An arginine on an exposed loop, with methionines on either side, gives this binding site its character: a strong positive charge beside a broad greasy surface. It belongs to a TfoX/Sxy family protein from a Myxococcales bacterium, and the binder set against it is a 67-residue minibinder. Every structure here, and every statement about binding, is a computer's prediction and not a laboratory measurement; whether any of these designs really binds is unknown.

The target's sequence: MAYDEKLAARIRKLLSASQLLGAQQVEEKRVMGKLAFMVNGSMCCSVSEDSLLIRVHPEEREALLSQPHVSAMQMGKRTMRGFVRIAPPAYRSVAALRQWLERGINAGAK
The starting binder's sequence: SKKLKKKFEKLLEKLYDLVEELLEKDGEKFVKAFDAAEYFTKQHKKKLSSKEKKKHIKFIEKFLKNQ

Modelled complex:
Amino acid sequence: MAYDEKLAARIRKLLSASQLLGAQQVEEKRVMGKLAFMVNGSMCCSVSEDSLLIRVHPEEREALLSQPHVSAMQMGKRTMRGFVRIAPPAYRSVAALRQWLERGINAGAK
Amino acid sequence: SKKLKKKFEKLLEKLYDLVEELLEKDGEKFVKAFDAAEYFTKQHKKKLSSKEKKKHIKFIEKFLKNQ
Repeated sequence: MAYDEKLAARIRKLLSASQLLGAQQVEEKRVMGKLAFMVNGSMCCSVSEDSLLIRVHPEEREALLSQPHVSAMQMGKRTMRGFVRIAPPAYRSVAALRQWLERGINAGAK
Repeated sequence: SKKLKKKFEKLLEKLYDLVEELLEKDGEKFVKAFDAAEYFTKQHKKKLSSKEKKKHIKFIEKFLKNQ
């Protein structure tokens, strides 16, 4: 029912201030206790109660999963290869969160 | 019933297909389909009454037709 509002605020601030990310249009979509951040019409990330879903290039996924606090996104028996789920230690610092957001924007860019 | 369980599973697979299709096609529709897929995946794992399964089946069928 609830998403991490403090994390959402951190993401909002970084996306609104970042000329380095190439973000032109940012929209927030609230669905069933989650908050998705749409960048230029593509999902960049989604904030849950205790984790952050990040869009990634599928070819990066295996390397990213080798990092601590990064896990696969499962949906039933399917793996969503365009995403990873990260726990709070992975995005604690501003620099770490910014890097994840850049990855999410770049993976969704056309 | 076992017939309802199989129908629920089949509809979930169609919902997953839609999610994968929408990822690059329509971001707004993707987010809604993705959220529905996560929700009904969790519901499918629960022990549900036939009444509850029928309600979920009806919702998913309507959702898929409105795409």

The arginine is the target's Arg78. In the starting design, helix 1 of the binder meets it with three acids, Glu13, Asp17 and Glu20, while Tyr16 packs against Arg78 and the target's Met75. Helix 2 covers the greasy part: Phe30, Val31 and Phe34 lie against target residues including Met38, Met43, Leu53, Met73 and Phe83. Each variant below is compared with the working design, meaning the best one so far.

When introduced into this binder, Glu13 to Lys with Asp17 to Glu is predicted to impair binding to the target. Both positions are on helix 1, and both hold salt bridges with Arg78. Lys13 has no lasting contact, and Glu17 only grazes the arginine. Putting a positive charge near Arg78 probably hurts, though the two mutations can't be separated. The starting design remains the working design.

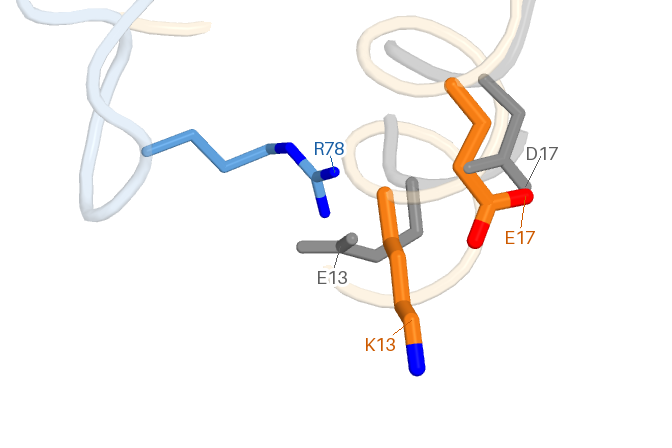
Glu13 to Lys and Asp17 to Glu near the target's Arg78, with the old side chains in gray, the new ones in orange and the target in blue. Only one of the repeated predictions is pictured each time, with dashes for its possible hydrogen bonds; some don't hold up in repeat predictions, and the text doesn't count them.

In this binder, Glu20 to Gln, Glu24 to Met and Ala37 to Ile together are predicted to reduce binding sharply. Before the change, Glu20 pairs with Arg78 and packs on Met80, Glu24 pairs with the target's Arg55, and Ala37 on helix 2 sits against Met75. The model can't place the new variant reliably, so there are no contacts to explain the drop. Two negative charges facing arginines are gone, which may contribute. The working design is unchanged.

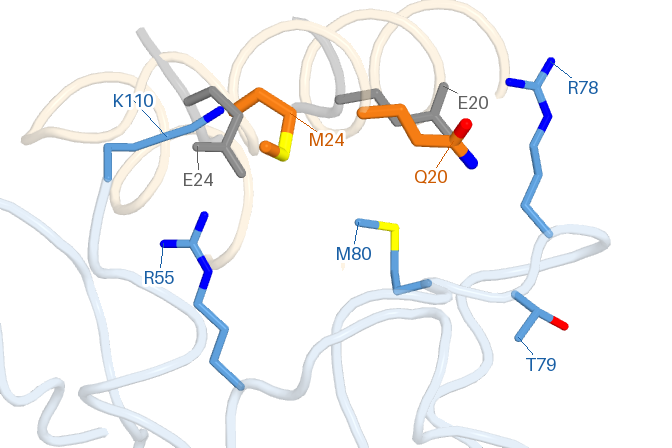
Glu20 to Gln and Glu24 to Met, with the target's Arg55, Arg78 and Met80 among the residues drawn.

The next variant carries Phe34 to Trp and Glu38 to Met, both on helix 2, and it is predicted to bind the target more strongly than the working design. Trp34 keeps Leu53 and Met73 and adds the target's Val31, Lys34, Met43 and Ser46. Met38 gives up Glu38's salt bridges with Lys34 and Arg85 and packs on Val31, Met32 and Lys34 instead. The likely reason is more greasy contact, though the pair's shares are unknown. This becomes the working design.

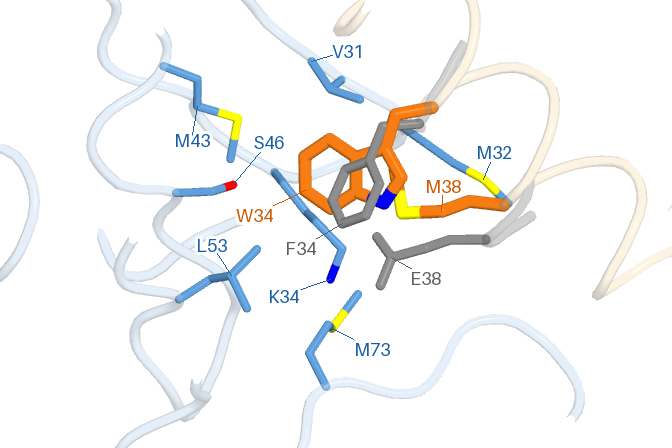
Phe34 to Trp and Glu38 to Met, among target residues including Val31, Lys34, Met43, Leu53 and Met73.

The variant with Tyr16 to Gln and Phe30 to Gln, set against the working design, is predicted to be a much weaker binder of the target. Gln16 hydrogen-bonds to the backbone of Met75 but packs only on Arg78, where Tyr16 also covered Met75 and Gly76. Gln30 is left with faint contacts where Phe30 packed on Met43, Met80 and Phe83. Polar side chains probably suit these greasy surroundings poorly. The working design stands.

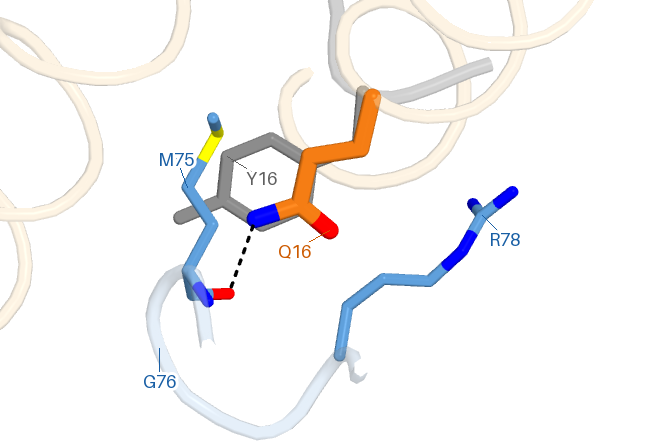
Tyr16 to Gln beside the target's Met75, Gly76 and Arg78.

With Tyr16 to Gln, Gly27 to Thr and Phe30 to Ile, the interface is predicted to be far less stable. Tyr16 and Phe30 are the same two aromatic contacts as before, while Gly27, at the start of helix 2, has only slight contact with the target's Met38 and Gly41. No dependable pose emerges, so the contacts can't say which change matters. Both aromatic rings are lost, a plausible part of the cause. The variant is not carried forward.

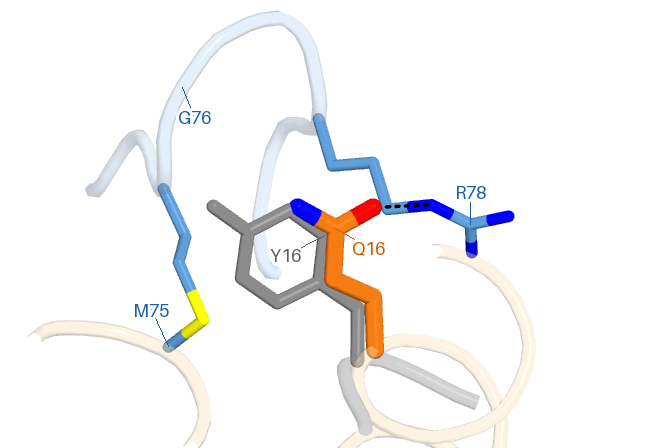
Tyr16 to Gln, with the target's Met75, Gly76 and Arg78 drawn.

When introduced into this binder, Glu13 to Leu with Asp17 to Glu is predicted to impair binding to the target. Leu13 makes no lasting contact, and Glu17 again scarcely reaches Arg78. A neutral, greasy residue at 13 can't replace the lost salt bridge, which probably matters; the shared Asp17 to Glu mutation may matter as well. The working design keeps Glu13 and Asp17.

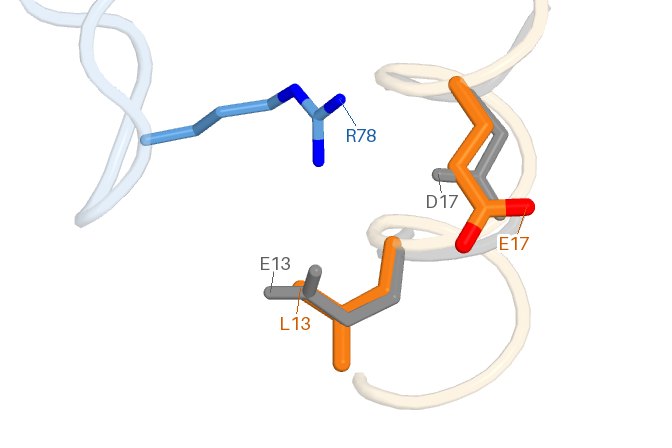
Glu13 to Leu and Asp17 to Glu around the target's Arg78.

In this binder, Val31 to Ile, Lys53 to Met and Ile60 to Leu together are predicted to boost binding. Val31, on helix 2, packs on the target's Met38; the larger Ile31 also packs on Lys29 and Val31 of the target. Positions 53 and 60 are on helix 3 and touch nothing on the target before or after. Ile31's extra packing is a reasonable explanation, but not an isolated one. All three mutations enter the working design.

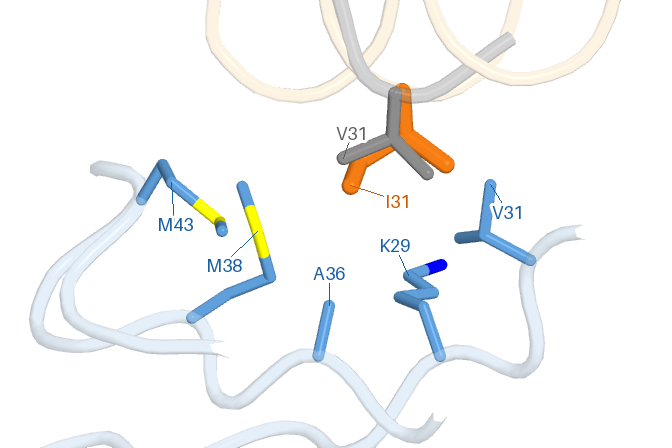
Val31 to Ile on the binder, near the target's Lys29, Val31, Met38 and Met43.

The variant with Glu20 to His and Phe30 to Trp is predicted to bind far less strongly than the working design. In the working design, Glu20 pairs with Arg78, packs on Met80 and hydrogen-bonds to the backbone of Arg81, while Phe30 packs on Met43 and Phe83. The new pose is too uncertain to read. Histidine lacks glutamate's negative charge, which may count against it beside arginines; whether Trp30 fits remains open. The working design is kept.

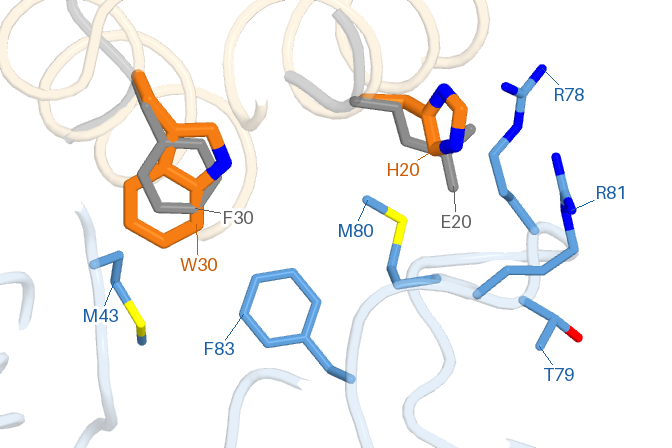
Glu20 to His and Phe30 to Trp, with the target's Met43, Arg78, Met80, Arg81 and Phe83 among the residues shown.

The variant with Tyr16 to Ala and Glu20 to Ala, set against the working design, is predicted to be a much weaker binder of the target. These helix 1 neighbors share Arg78 and Met80, and Tyr16 also packs on Met75. Again the model offers no trustworthy placement. Alanine is small and uncharged, so it can supply neither the ring's packing nor the acid's salt bridge, a likely reason for the fall. Neither mutation is retained.

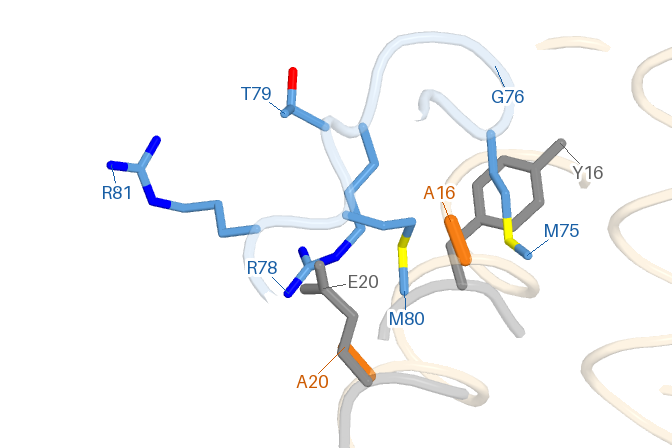
Tyr16 to Ala and Glu20 to Ala, near the target's Met75, Arg78, Met80 and Arg81.

With Leu23 to Ser and Asp35 to Phe, the interface is predicted to be far less stable. Ser23 on helix 1 keeps a hydrogen bond from its backbone to Arg55 but loses Leu23's packing on Met43, Arg55 and Phe83. Phe35 on helix 2 gains packing on the target's Lys34, Leu35, Ala36 and Ser46, while Asp35's hydrogen bond to the backbone of Met32 disappears. The added contacts evidently don't compensate; the small, polar serine is one plausible cause. The working design stays.

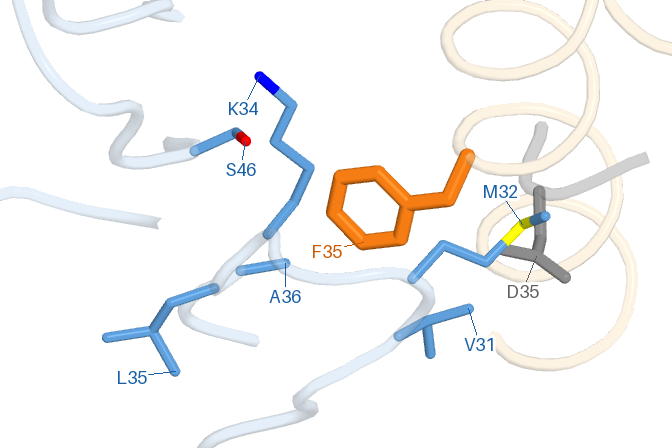
Asp35 to Phe, among target residues including Val31, Met32, Lys34 and Ser46.

When introduced into this binder, Trp34 to Phe with Met38 to Glu is predicted to impair binding to the target badly. This restores the starting residues at both positions. Phe34 keeps Leu53, Met73 and Met75 but loses the target's Val31, Lys34, Met43 and Ser46; Glu38 has a salt bridge with Lys34 and no packing. The loss of greasy surface probably outweighs that charge pair. Trp34 and Met38 remain in place.

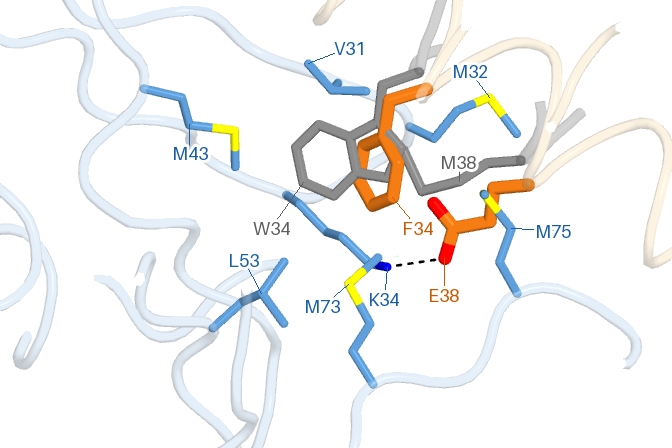
Trp34 to Phe and Met38 to Glu, with the target's Val31, Lys34, Met43, Leu53 and Met73 among the residues drawn.

In this binder, Tyr16 to Phe and Glu20 to Leu together are predicted to reduce binding. Phe16 still packs on Met75 and Arg78, adding Gly76 and losing Met80. Leu20 keeps only Met80, without the salt bridge to Arg78 or the hydrogen bond to Arg81's backbone. With an aromatic ring still at 16, the missing charge at 20 is a likely contributor. The working design doesn't change.

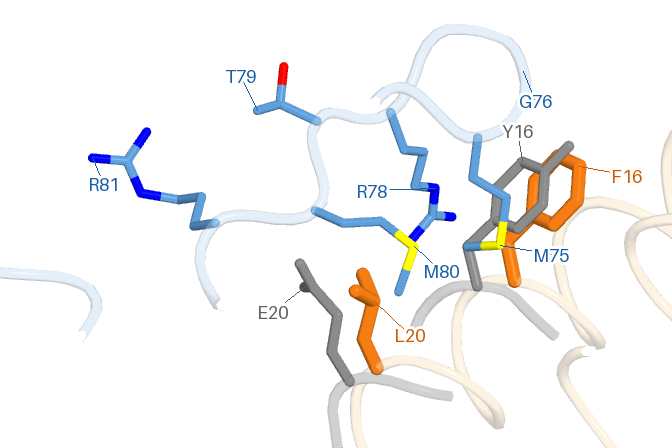
Tyr16 to Phe and Glu20 to Leu, beside the target's Met75, Arg78, Met80 and Arg81.

The variant with Leu23 to Tyr and Met38 to Thr is predicted to bind the target about as strongly as the working design. Tyr23 keeps Arg55 and Phe83, loses Met43, and picks up Met80 and Gly82. Thr38 packs only on Met32, where Met38 also reached the target's Val31 and Lys34. Tyrosine's broad contact may offset what the smaller threonine gives up. With no predicted gain, the working design is retained.

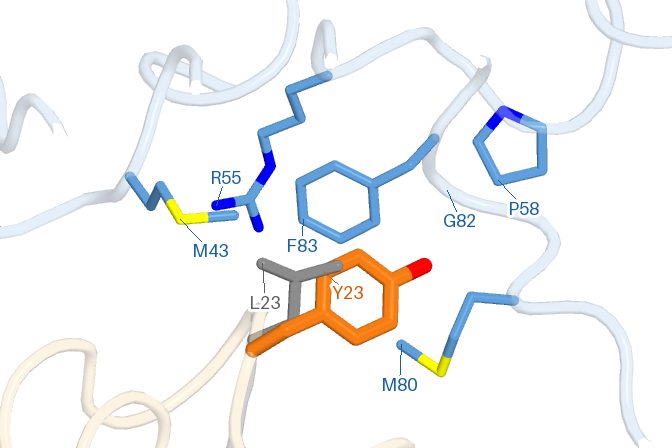
Leu23 to Tyr, near the target's Met43, Arg55, Met80 and Phe83.

The variant with Glu13 to Arg, Leu23 to Ala and Glu24 to Leu, set against the working design, is predicted to be a much weaker binder of the target. All three are on helix 1. Arg13 barely meets Arg78, Ala23 keeps its backbone hydrogen bond to Arg55 but no packing, and Leu24 trades a salt bridge with Arg55 for a backbone hydrogen bond to Lys110. Like charges at 13 and a smaller side chain at 23 both plausibly hurt. The variant is set aside.

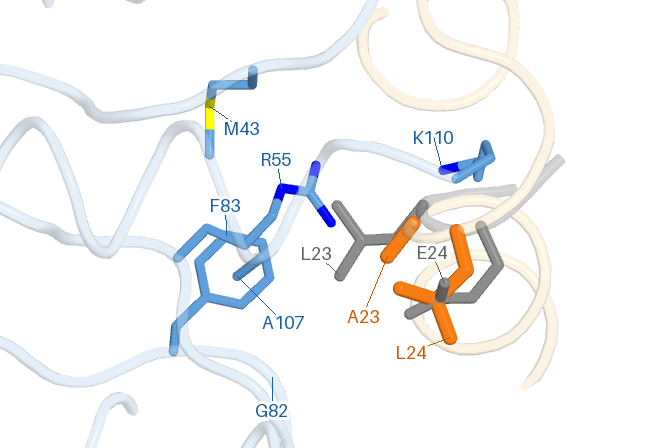
Leu23 to Ala and Glu24 to Leu, with the target's Met43, Arg55, Phe83 and Lys110 among the residues drawn.

With Leu23 to Ala, Phe30 to Leu and Asp35 to Gln, the interface is predicted to be far less stable. Ala23 packs only on Phe83, and Leu30 only on Met43, whereas the originals each covered both. Gln35 packs on the target's Val31 and Met32 but lacks Asp35's hydrogen bond to Met32's backbone. Smaller greasy side chains at 23 and 30 probably leave the surface less well covered. The working design holds.

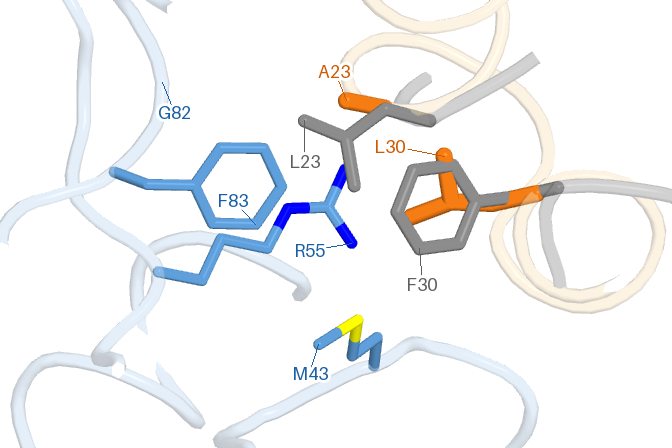
Leu23 to Ala and Phe30 to Leu, around the target's Met43, Arg55 and Phe83.

When introduced into this binder, Glu28 to Lys with Lys47 to Pro is predicted to have almost no effect on binding to the target. Glu28, early in helix 2, has a salt bridge with the target's Lys29 but also sits near the like-charged Glu27; Lys28 has no lasting contact. Position 47 is in a loop away from the interface. Glu28's favorable and unfavorable charges may roughly cancel. Neither mutation is adopted.

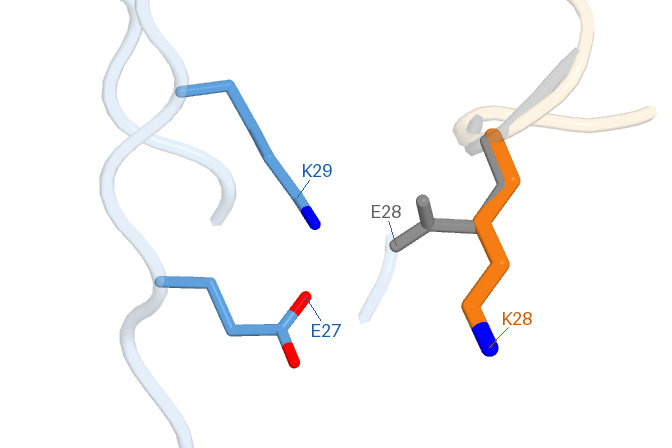
Glu28 to Lys beside the target's Glu27 and Lys29.

In this binder, Glu28 to Gln and Trp34 to His together are predicted to reduce binding sharply. Gln28 loses contact with the target, much as Lys28 does. His34 packs on Met73 alone, giving up Trp34's contacts with Val31, Lys34, Met43, Ser46, Leu53 and Met75. The smaller, more polar ring is the likelier culprit, though this variant doesn't isolate it. Trp34 stays in the working design.

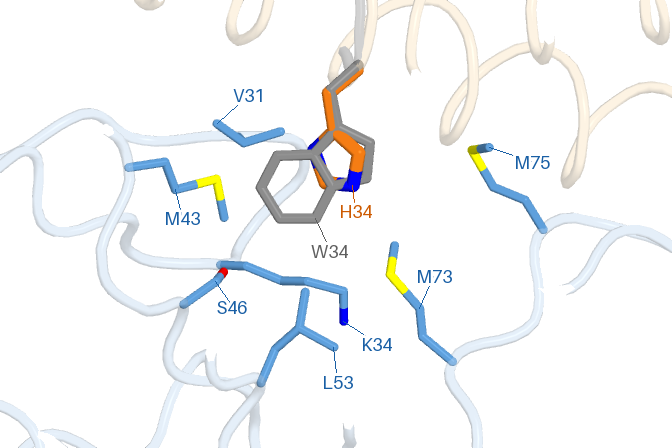
Trp34 to His, among target residues including Val31, Met43, Leu53, Met73 and Met75.

The variant with Glu13 to Gln and Ile31 to Tyr is predicted to bind less strongly than the working design. Gln13 exchanges the salt bridge with Arg78 for hydrogen bonds to it from both backbone and side chain. Tyr31 still packs on the target's Lys29 and Val31 but loses Met38. The bulkier, more polar tyrosine may suit this greasy spot less well than isoleucine. The working design keeps Glu13 and Ile31.

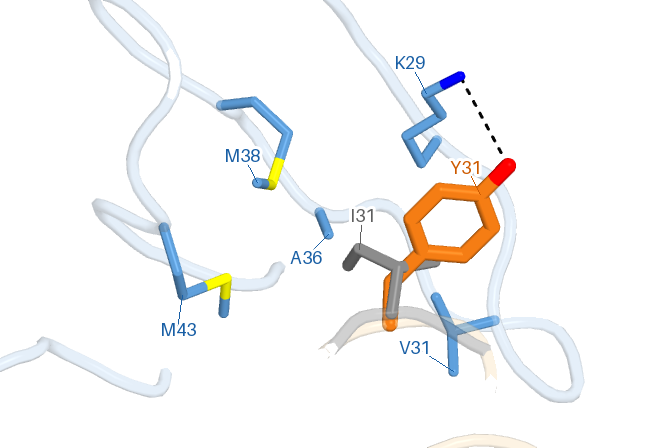
Ile31 to Tyr on the binder, near the target's Lys29, Val31 and Met38.

The variant with Glu13 to Gln and Asp35 to Glu, set against the working design, is predicted to be a stronger binder of the target. Gln13 makes the same two kinds of hydrogen bond to Arg78. Glu35 packs on the target's Val31 and Met32, though Asp35's hydrogen bond to Met32's backbone is gone. Elsewhere, Glu20 gains a salt bridge with Arg81. The longer acid's added packing may help, but the contacts don't settle which mutation is responsible. Both are carried forward.

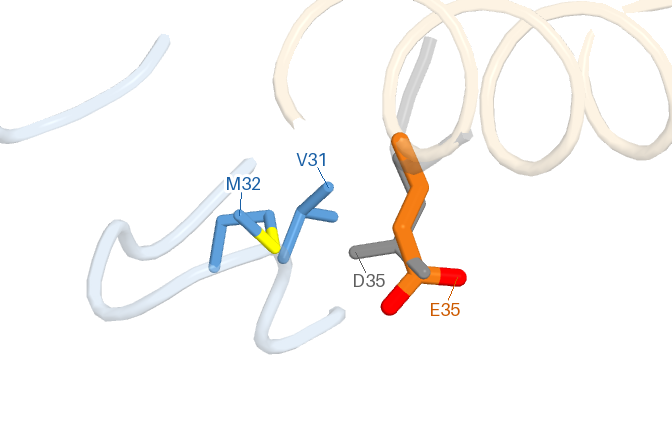
Asp35 to Glu, near the target's Val31 and Met32.

That variant is the overall best, and it is predicted to bind far more strongly than the starting design. It differs from the start at seven positions: Gln13, Ile31, Trp34, Glu35, Met38, Met53 and Leu60.

The final binder's sequence: SKKLKKKFEKLLQKLYDLVEELLEKDGEKFIKAWEAAMYFTKQHKKKLSSKEMKKHIKFLEKFLKNQ

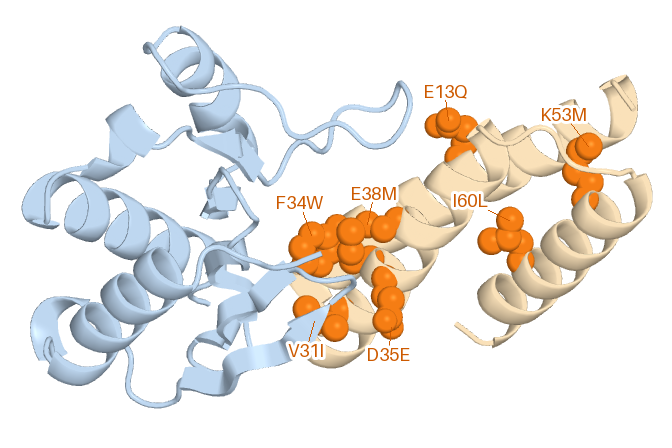
The whole final complex, with the target in pale blue, the binder in pale orange and the side chains that differ from the start as orange spheres.

What do the predictions favor against this target? First, broad greasy cover from helix 2. Position 34 wants a large aromatic, with tryptophan ahead of phenylalanine and histidine in the combinations tried. Position 30 favors phenylalanine: glutamine, isoleucine, tryptophan and leucine all appear in much weaker variants, always with other mutations. Isoleucine looks suitable at 31, and methionine at 38, where threonine is tolerated alongside Tyr23.

Helix 1 supplies the other half. Position 16 favors tyrosine over glutamine, alanine or phenylalanine. Position 23 needs a sizable side chain, leucine or perhaps tyrosine, and not serine or alanine. Near Arg78 and Arg81, Glu20 is worth keeping, since every replacement comes with a predicted loss, and Asp17 appears preferable to glutamate. Position 13 can take glutamine, but lysine, arginine and leucine all sit in weaker variants. At 35, glutamate is the best-supported choice, while 28 seems forgiving.

So the advice is to avoid positive charge facing Arg78, and small or polar side chains against the methionines and Phe83. Most of these lessons come from mutations made together, so they are leads to test one at a time, not settled rules.